Mutating a minibinder against a Streptomyces acyl carrier protein

The target is an acyl carrier protein from an unclassified Streptomyces.

Target sequence: MTETQDTHHLTAAELRPLIRKVWEEVLQYGDFTDDDRFFSLPGGNSLTAVQVMVVLGRETGSKLPMRLIIRHKSVAELAAAIAEQAGR

Starting minibinder: SEEEEEEEEEELEAEIKEMREFAKNFKKILKSLSPEERAAQKAFFLAGRDNVKEELREEEKELKKEPSEEIKVYIKKLRVAIKFLEELLKSLSQ

In silico complex, binder last:
Amino acid sequence: MTETQDTHHLTAAELRPLIRKVWEEVLQYGDFTDDDRFFSLPGGNSLTAVQVMVVLGRETGSKLPMRLIIRHKSVAELAAAIAEQAGR
Amino acid sequence: SEEEEEEEEEELEAEIKEMREFAKNFKKILKSLSPEERAAQKAFFLAGRDNVKEELREEEKELKKEPSEEIKVYIKKLRVAIKFLEELLKSLSQ
């Protein structure tokens, strides 16, 4: 049995609810969909993005650069990007 | 190209403005936090600052390997984010 997980243990589908929870906690705002863009939500800005990536990094056991959320602005896009980072 | 440089500089200026307004407003919120809330917020800002500093070091290494205006602009954004995080941390230490 070969180990198939590496430094990232979550799929994009598993990451979506985690990202939604983290965004809601940091922004204190939960009325959004997986396609809404972080920087268009109340409280969404580069400093709250830093907070989001700190929390997500802790929850995923990895260091998540701010570039990820800047380039992948929705829950759906960020989940895919974080999952893809594990494959590198 | 000059068009790509102008677009990146305009984006940077807009993001700096947003960070400045957030930091200004958040300093007001910090005044009303309980000691427990201040400690929690300080931990988040410290972790955030350290993470951005680590990312900055990595981007600086990439810039040395290969010149890139996109990376130069991003480095400026990271430095500004660190500046505002440090301002917020200083406010929490008062």
């Amino acid at each position: 049995m070969t180990e198939t997980q590496d430094t990232h243990h979550l799929t994009a589908a598993e990451l979506r609810p985690l990202i939604r929870k983290v965004w809601e906690e940091v922004l204190q705002y939960g009325d959004f969909t997986d396609d809404d863009r972080f920087f268009s939500l109340p409280g969404g800005n580069s400093l709250t993005a830093v907070q989001v990536m700190v929390v997500l990094g802790r929850e995923t056991g990895s260091k998540l650069p701010m570039r990820l959320i800047i380039r992948h602005k929705s829950v759906a896009e960020l989940a895919a990007a974080i999952a893809e980072q594990a494959g590198r | 190209s000059e068009e790509e440089e102008e677009e990146e500089e305009e984006e940077l200026e807009a993001e700096i403005k947003e960070m400045r307004e957030f930091a200004k407003n958040f300093k007001k919120i910090l005044k009303s936090l309980s000691p427990e809330e201040r400690a929690a917020q300080k931990a988040f800002f410290l972790a955030g600052r350290d993470n951005v500093k680590e990312e900055l070091r990595e981007e600086e290494k990439e810039l040395k390997k290969e010149p890139s205006e996109e990376i130069k602009v991003y480095i400026k954004k990271l430095r500004v984010a660190i500046k505002f995080l440090e301002e917020l941390l200083k406010s929490l230490s008062q």

All structures and binding effects described here are predicted by computation, and none has been measured.

The first mutant is E55D/L88V. Binder E55, on helix 2, lies against target P65 and M66 and hydrogen-bonds to the backbone of M66 and R67, while binder L88, on helix 3, grazes target L47. Predicted affinity worsens sharply, and no reliable complex emerges. Shorter side chains may reach their partners less well, though neither mutation can be singled out. The starting design remains the parent sequence, which is replaced only when a mutant improves on it.

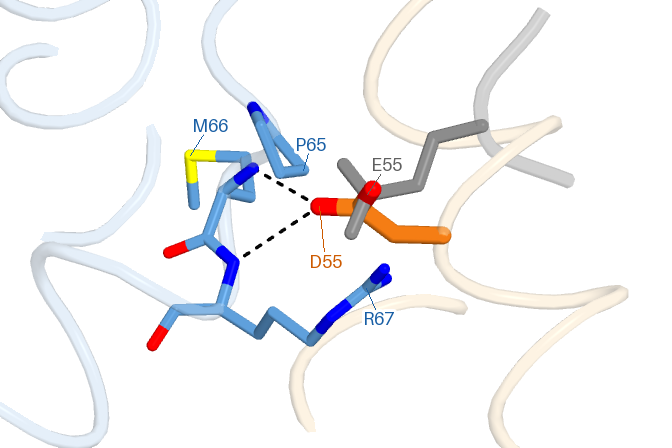
E55D beside target P65, M66 and R67, with the old side chain gray, the new one orange and target residues blue. Each close-up shows one of several predicted models, with close polar atoms joined by dashes; only those that persist from model to model count as bonds in the text.

E55I/K77V changes the same backbone-binding glutamate, along with a helix 3 lysine that brushes target M66 and I70. The pair greatly impairs modelled binding and leaves the binder's placement uncertain. Isoleucine's side chain cannot accept hydrogen bonds, which plausibly contributes.

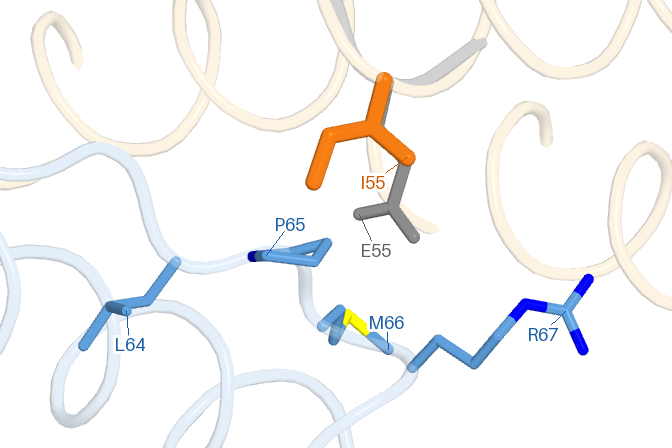
E55I overlaid on the parent pose, near target P65, M66 and R67.

Y74K/L88G alters helix 3, where Y74 rests on target R67 and I70 and hydrogen-bonds to the R67 backbone, and L88 skims target L47. Per the model, binding moves far downward, with no dependable pose. Lysine lacks the ring's broad packing surface, and glycine may loosen the helix.

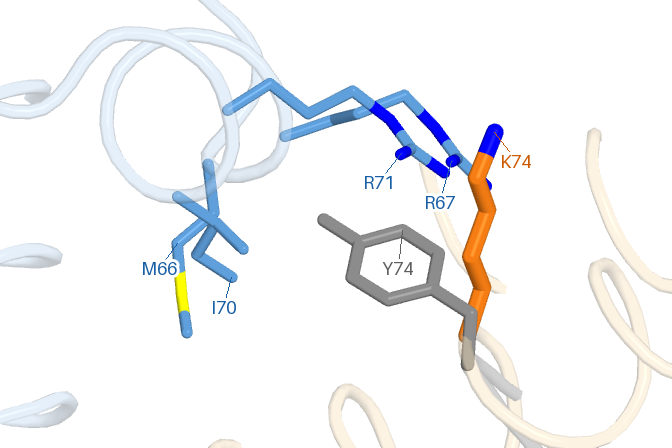
Y74K overlaid on the parent pose, near target R67 and I70.

E70D/L88Q pairs another change at that leucine with one at helix 3 residue E70, which forms salt bridges to target R67 and R71. Computed binding deteriorates versus the parent sequence. Neither new residue keeps a steady target contact, and contacts shift elsewhere, with binder M19 replacing F22 against target N45. Aspartate retains the charge but is probably too short to reach the arginines.

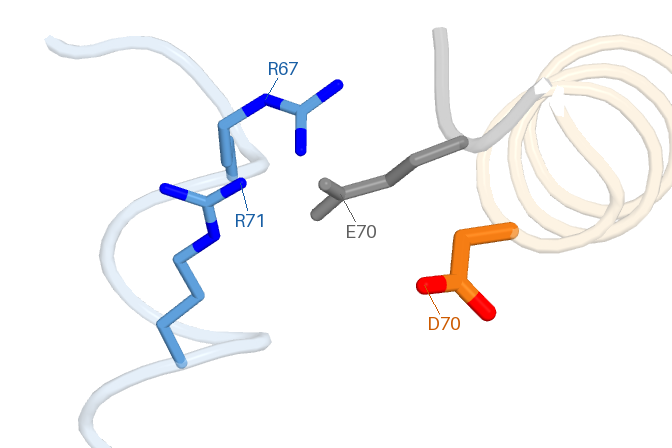
E70D with target R67 and R71.

In G48F/E59D, both on helix 2, the original glycine lightly touches target V50 and V54, and the glutamate pairs with target R67. The predicted effect on binding is strongly detrimental, and no clear docking arrangement remains. A phenyl ring may not fit where glycine sits, and the shorter acid may strain the salt bridge.

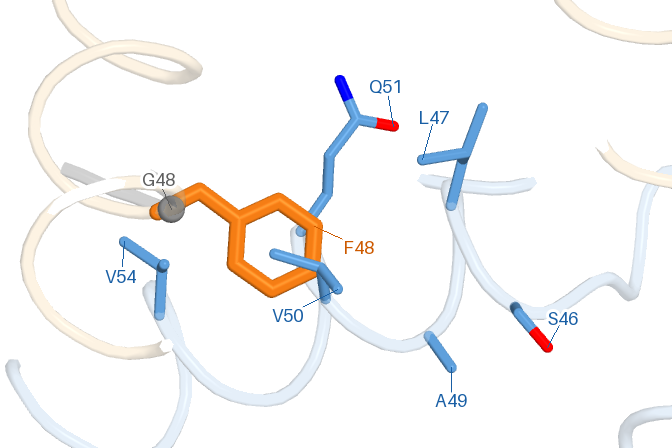
G48F overlaid on the parent pose, near target V50, Q51 and V54.

F44W/N51E also lies on helix 2, where F44 covers target V54 and V55 and N51 just reaches V54. Expected affinity worsens greatly. Indole bulk or the added charge could be responsible, but without a trustworthy pose the cause stays open.

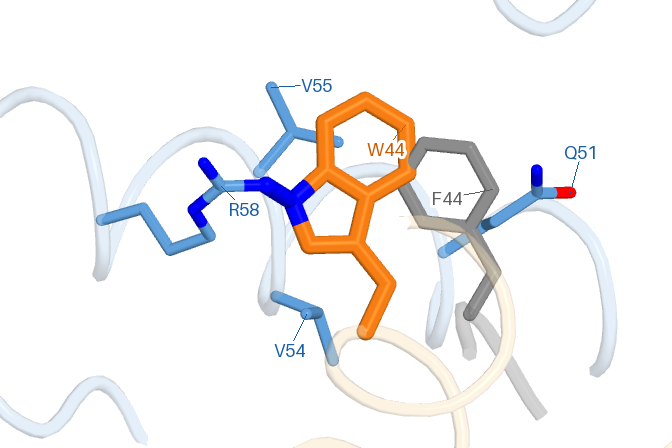
F44W with target V54, V55 and R58.

A23S/E59A changes a helix 1 alanine at the edge of target L47 and the helix 2 glutamate paired with target R67. These mutations impair predicted binding, and the complex becomes uncertain. Alanine cannot form the salt bridge, a likely cost, although serine may contribute too.

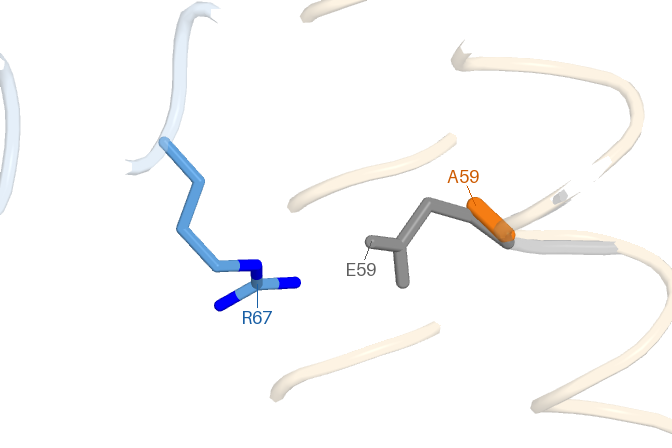
E59A overlaid on the parent pose, near target R67.

E15K/N51L replaces a helix 1 glutamate that hydrogen-bonds to target S46 and the asparagine bordering target V54. In the model, binding moves steeply downward, without a settled pose. Lysine cannot act as the acceptor for the serine hydroxyl, which may explain part of the loss.

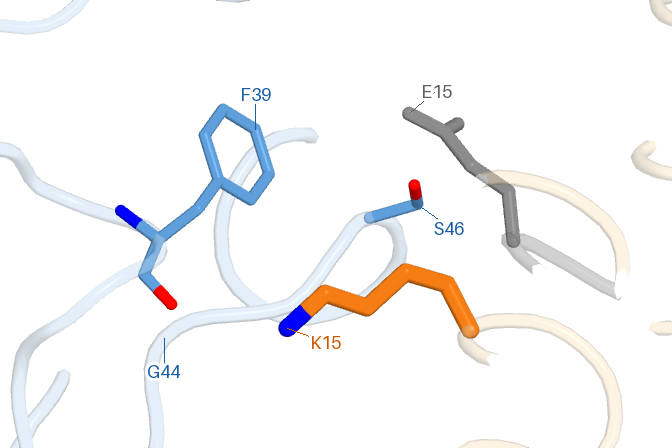
E15K overlaid on the parent pose, near target F39, G44 and S46.

F45D/A47D puts two acids on helix 2, where F45 grazes target Q51 and A47 sits against target V54. Modelled binding deteriorates severely versus the parent sequence, and the binder cannot be placed with confidence. Removing water from a carboxylate beside valine is probably costly.

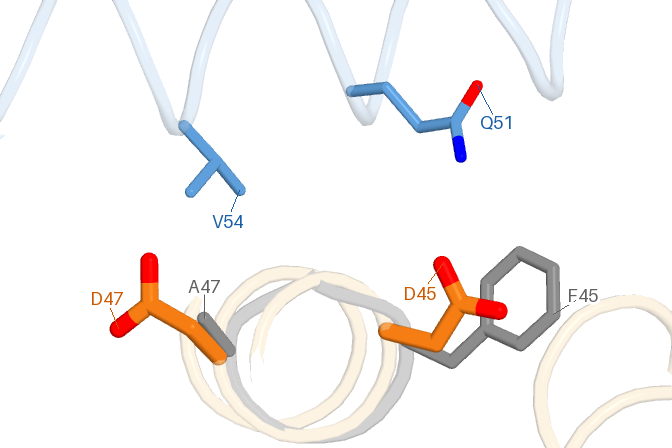
F45D/A47D overlaid on the parent pose, near target Q51 and V54.

A47G/G48M changes that same alanine and the neighbouring glycine, which skirts target V50 and V54. The computed effect on binding is highly unfavorable, again with no reliable complex. Both mutants that enlarge binder G48 fare badly, suggesting limited room, though each carries a second mutation.

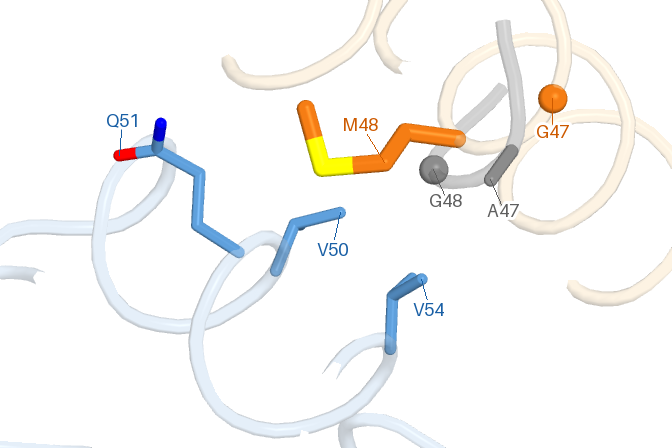
A47G/G48M with target V50, Q51 and V54.

F22Y/Y74F adds a hydroxyl to one ring and removes it from another. Binder F22, on helix 1, contacts target N45, L47 and T48, while binder Y74 lies on target R67 and I70 and bonds to the R67 backbone. Predicted affinity improves greatly, and this mutant becomes the parent sequence. Y22 keeps target L47 and T48, and F74 adds target M66 to its packing partners. Binder M19 also gains target N45, and binder L78 gains target M66. The tyrosine's hydrogen bond thus appears dispensable, and closer nonpolar packing around M66 may explain the gain, although the two mutations share the credit.

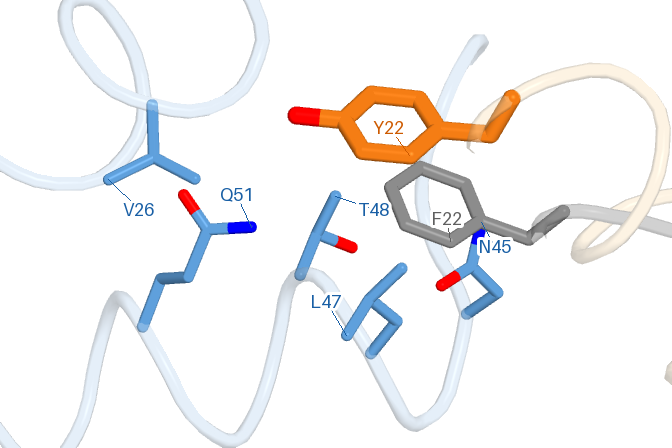
F22Y with target N45, L47 and T48.

On this background, E55D/A81N shortens the glutamate that grips the backbone of target M66 and R67 and enlarges a helix 3 alanine lying loosely beside target S46, L47 and V50. The pair hardly moves predicted binding and is not kept. D55 retains its packing and the bond to M66 but loses the bond to R67, while N81 settles against S46. Aspartate is therefore tolerable here, unlike in E55D/L88V, perhaps because of the improved parent sequence or the different accompanying mutation.

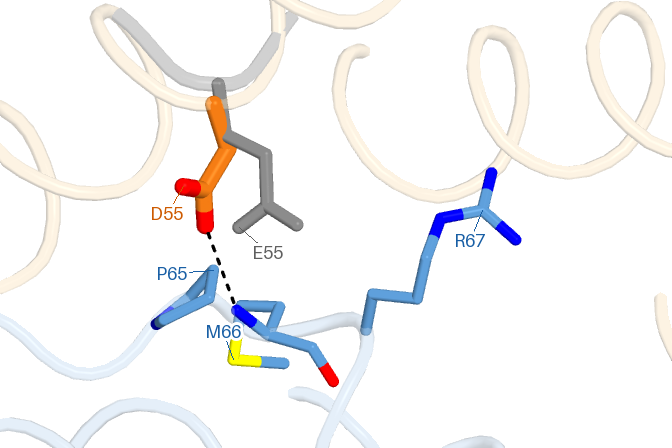
E55D with target P65, M66 and R67.

E15K/A81N combines the same alanine replacement with a charge reversal at binder E15, which now hydrogen-bonds to both the side chain and backbone of target S46. Per the model, binding falls far below that of the parent sequence, and no convincing pose is found. Since A81N is tolerated in the preceding mutant, the lost acceptor at binder position 15 is the likelier cause.

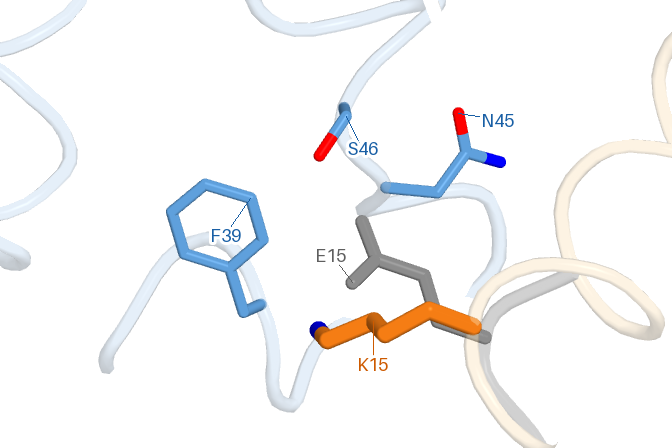
E15K overlaid on the parent pose, near target F39, N45 and S46.

F44W/E55Q changes the phenylalanine now touching target V54, V55 and R58 and the glutamate at the target's P65 to R67 segment. Computed binding deteriorates markedly versus the parent sequence. W44 keeps only V55, and Q55 keeps only its packing and backbone bond with M66. The larger ring may fit poorly, and an amide offers one accepting oxygen where a carboxylate offers two.

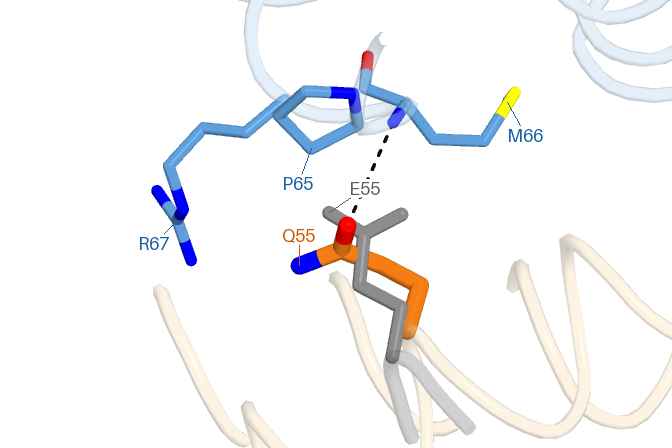
E55Q with target P65, M66 and R67.

F44E/V52S makes two helix 2 residues polar: the same phenylalanine and a valine resting on target V50. The predicted effect on binding is favorable, and both mutations join the parent sequence. E44 trades nonpolar packing for a salt bridge to target R58, while S52 only skims V50. Binder A47, N51 and A81 pick up packing against target V54, K63 and S46, respectively. Charge pairing and a small resettling of the binder may together outweigh the lost hydrophobic contact, but neither mutation is tested alone.

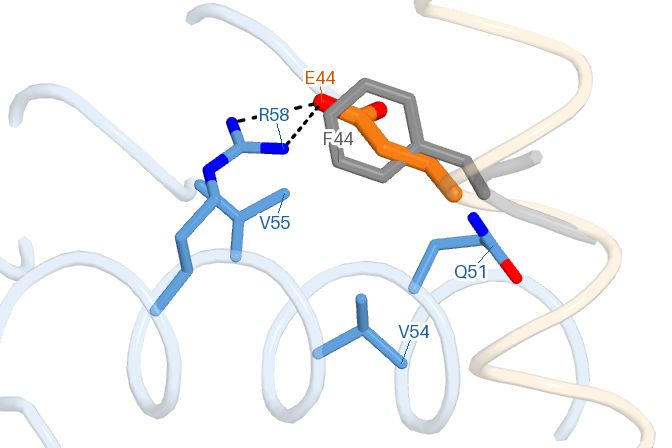
F44E with target V54, V55 and R58.

E18L/I29K alters helix 1, where E18 brushes target G44 and N45 and I29 has no lasting target contact. Expected affinity is essentially maintained, and the parent sequence stands. L18 is just as peripheral and K29 finds no steady partner, which probably explains the indifference.

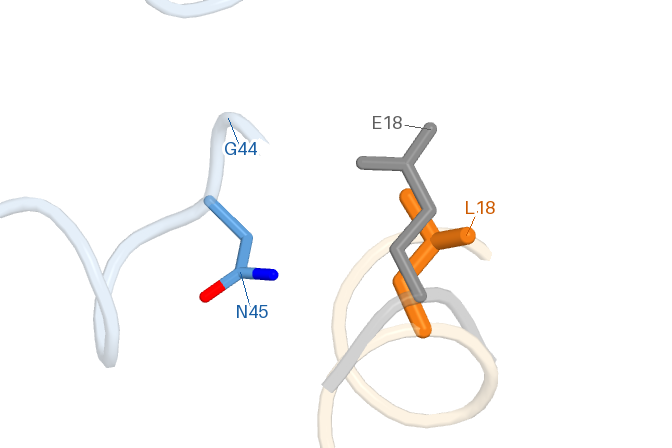
E18L with target G44 and N45.

The best design carries F22Y/F44E/V52S/Y74F and is predicted to bind far better than the starting minibinder, with a confidently modelled interface.

Final sequence: SEEEEEEEEEELEAEIKEMREYAKNFKKILKSLSPEERAAQKAEFLAGRDNSKEELREEEKELKKEPSEEIKVFIKKLRVAIKFLEELLKSLSQ

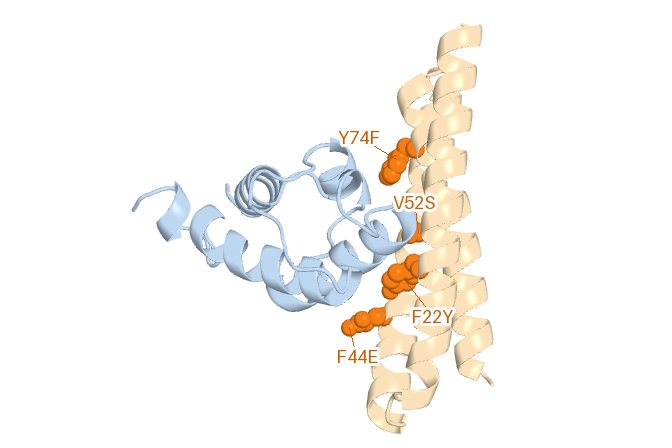
The final complex, with the target pale blue, the binder pale orange and side chains that differ from the start as orange spheres.

The predictions favor a binder that covers two nonpolar patches. Binder M19, Y22, F84, L85 and L88 surround target L47, while binder F74 lies across target M66, R67 and I70, supported by L78 at M66. Tyrosine at binder position 22 with phenylalanine at 74 is much preferred to the reverse arrangement.

Around these patches, the predictions favor glutamates. Binder E15 accepts hydrogen bonds from target S46, and binder E55 from the backbone of target M66 and R67. Others meet the target's basic residues: binder E44 pairs with R58, E54 with K63, E55, E58 and E59 with R67, and E70 with R71. Small residues at binder positions 47 and 48 appear to suit the close approach to target V54.

Because every mutant carries two mutations, the cautions are inferences. On the binder, the predictions argue against lysine at 15 or 74, tryptophan at 44, bulk at 48, acids at 45 and 47 together, an uncharged residue at 55, and shorter side chains at 59 or 70.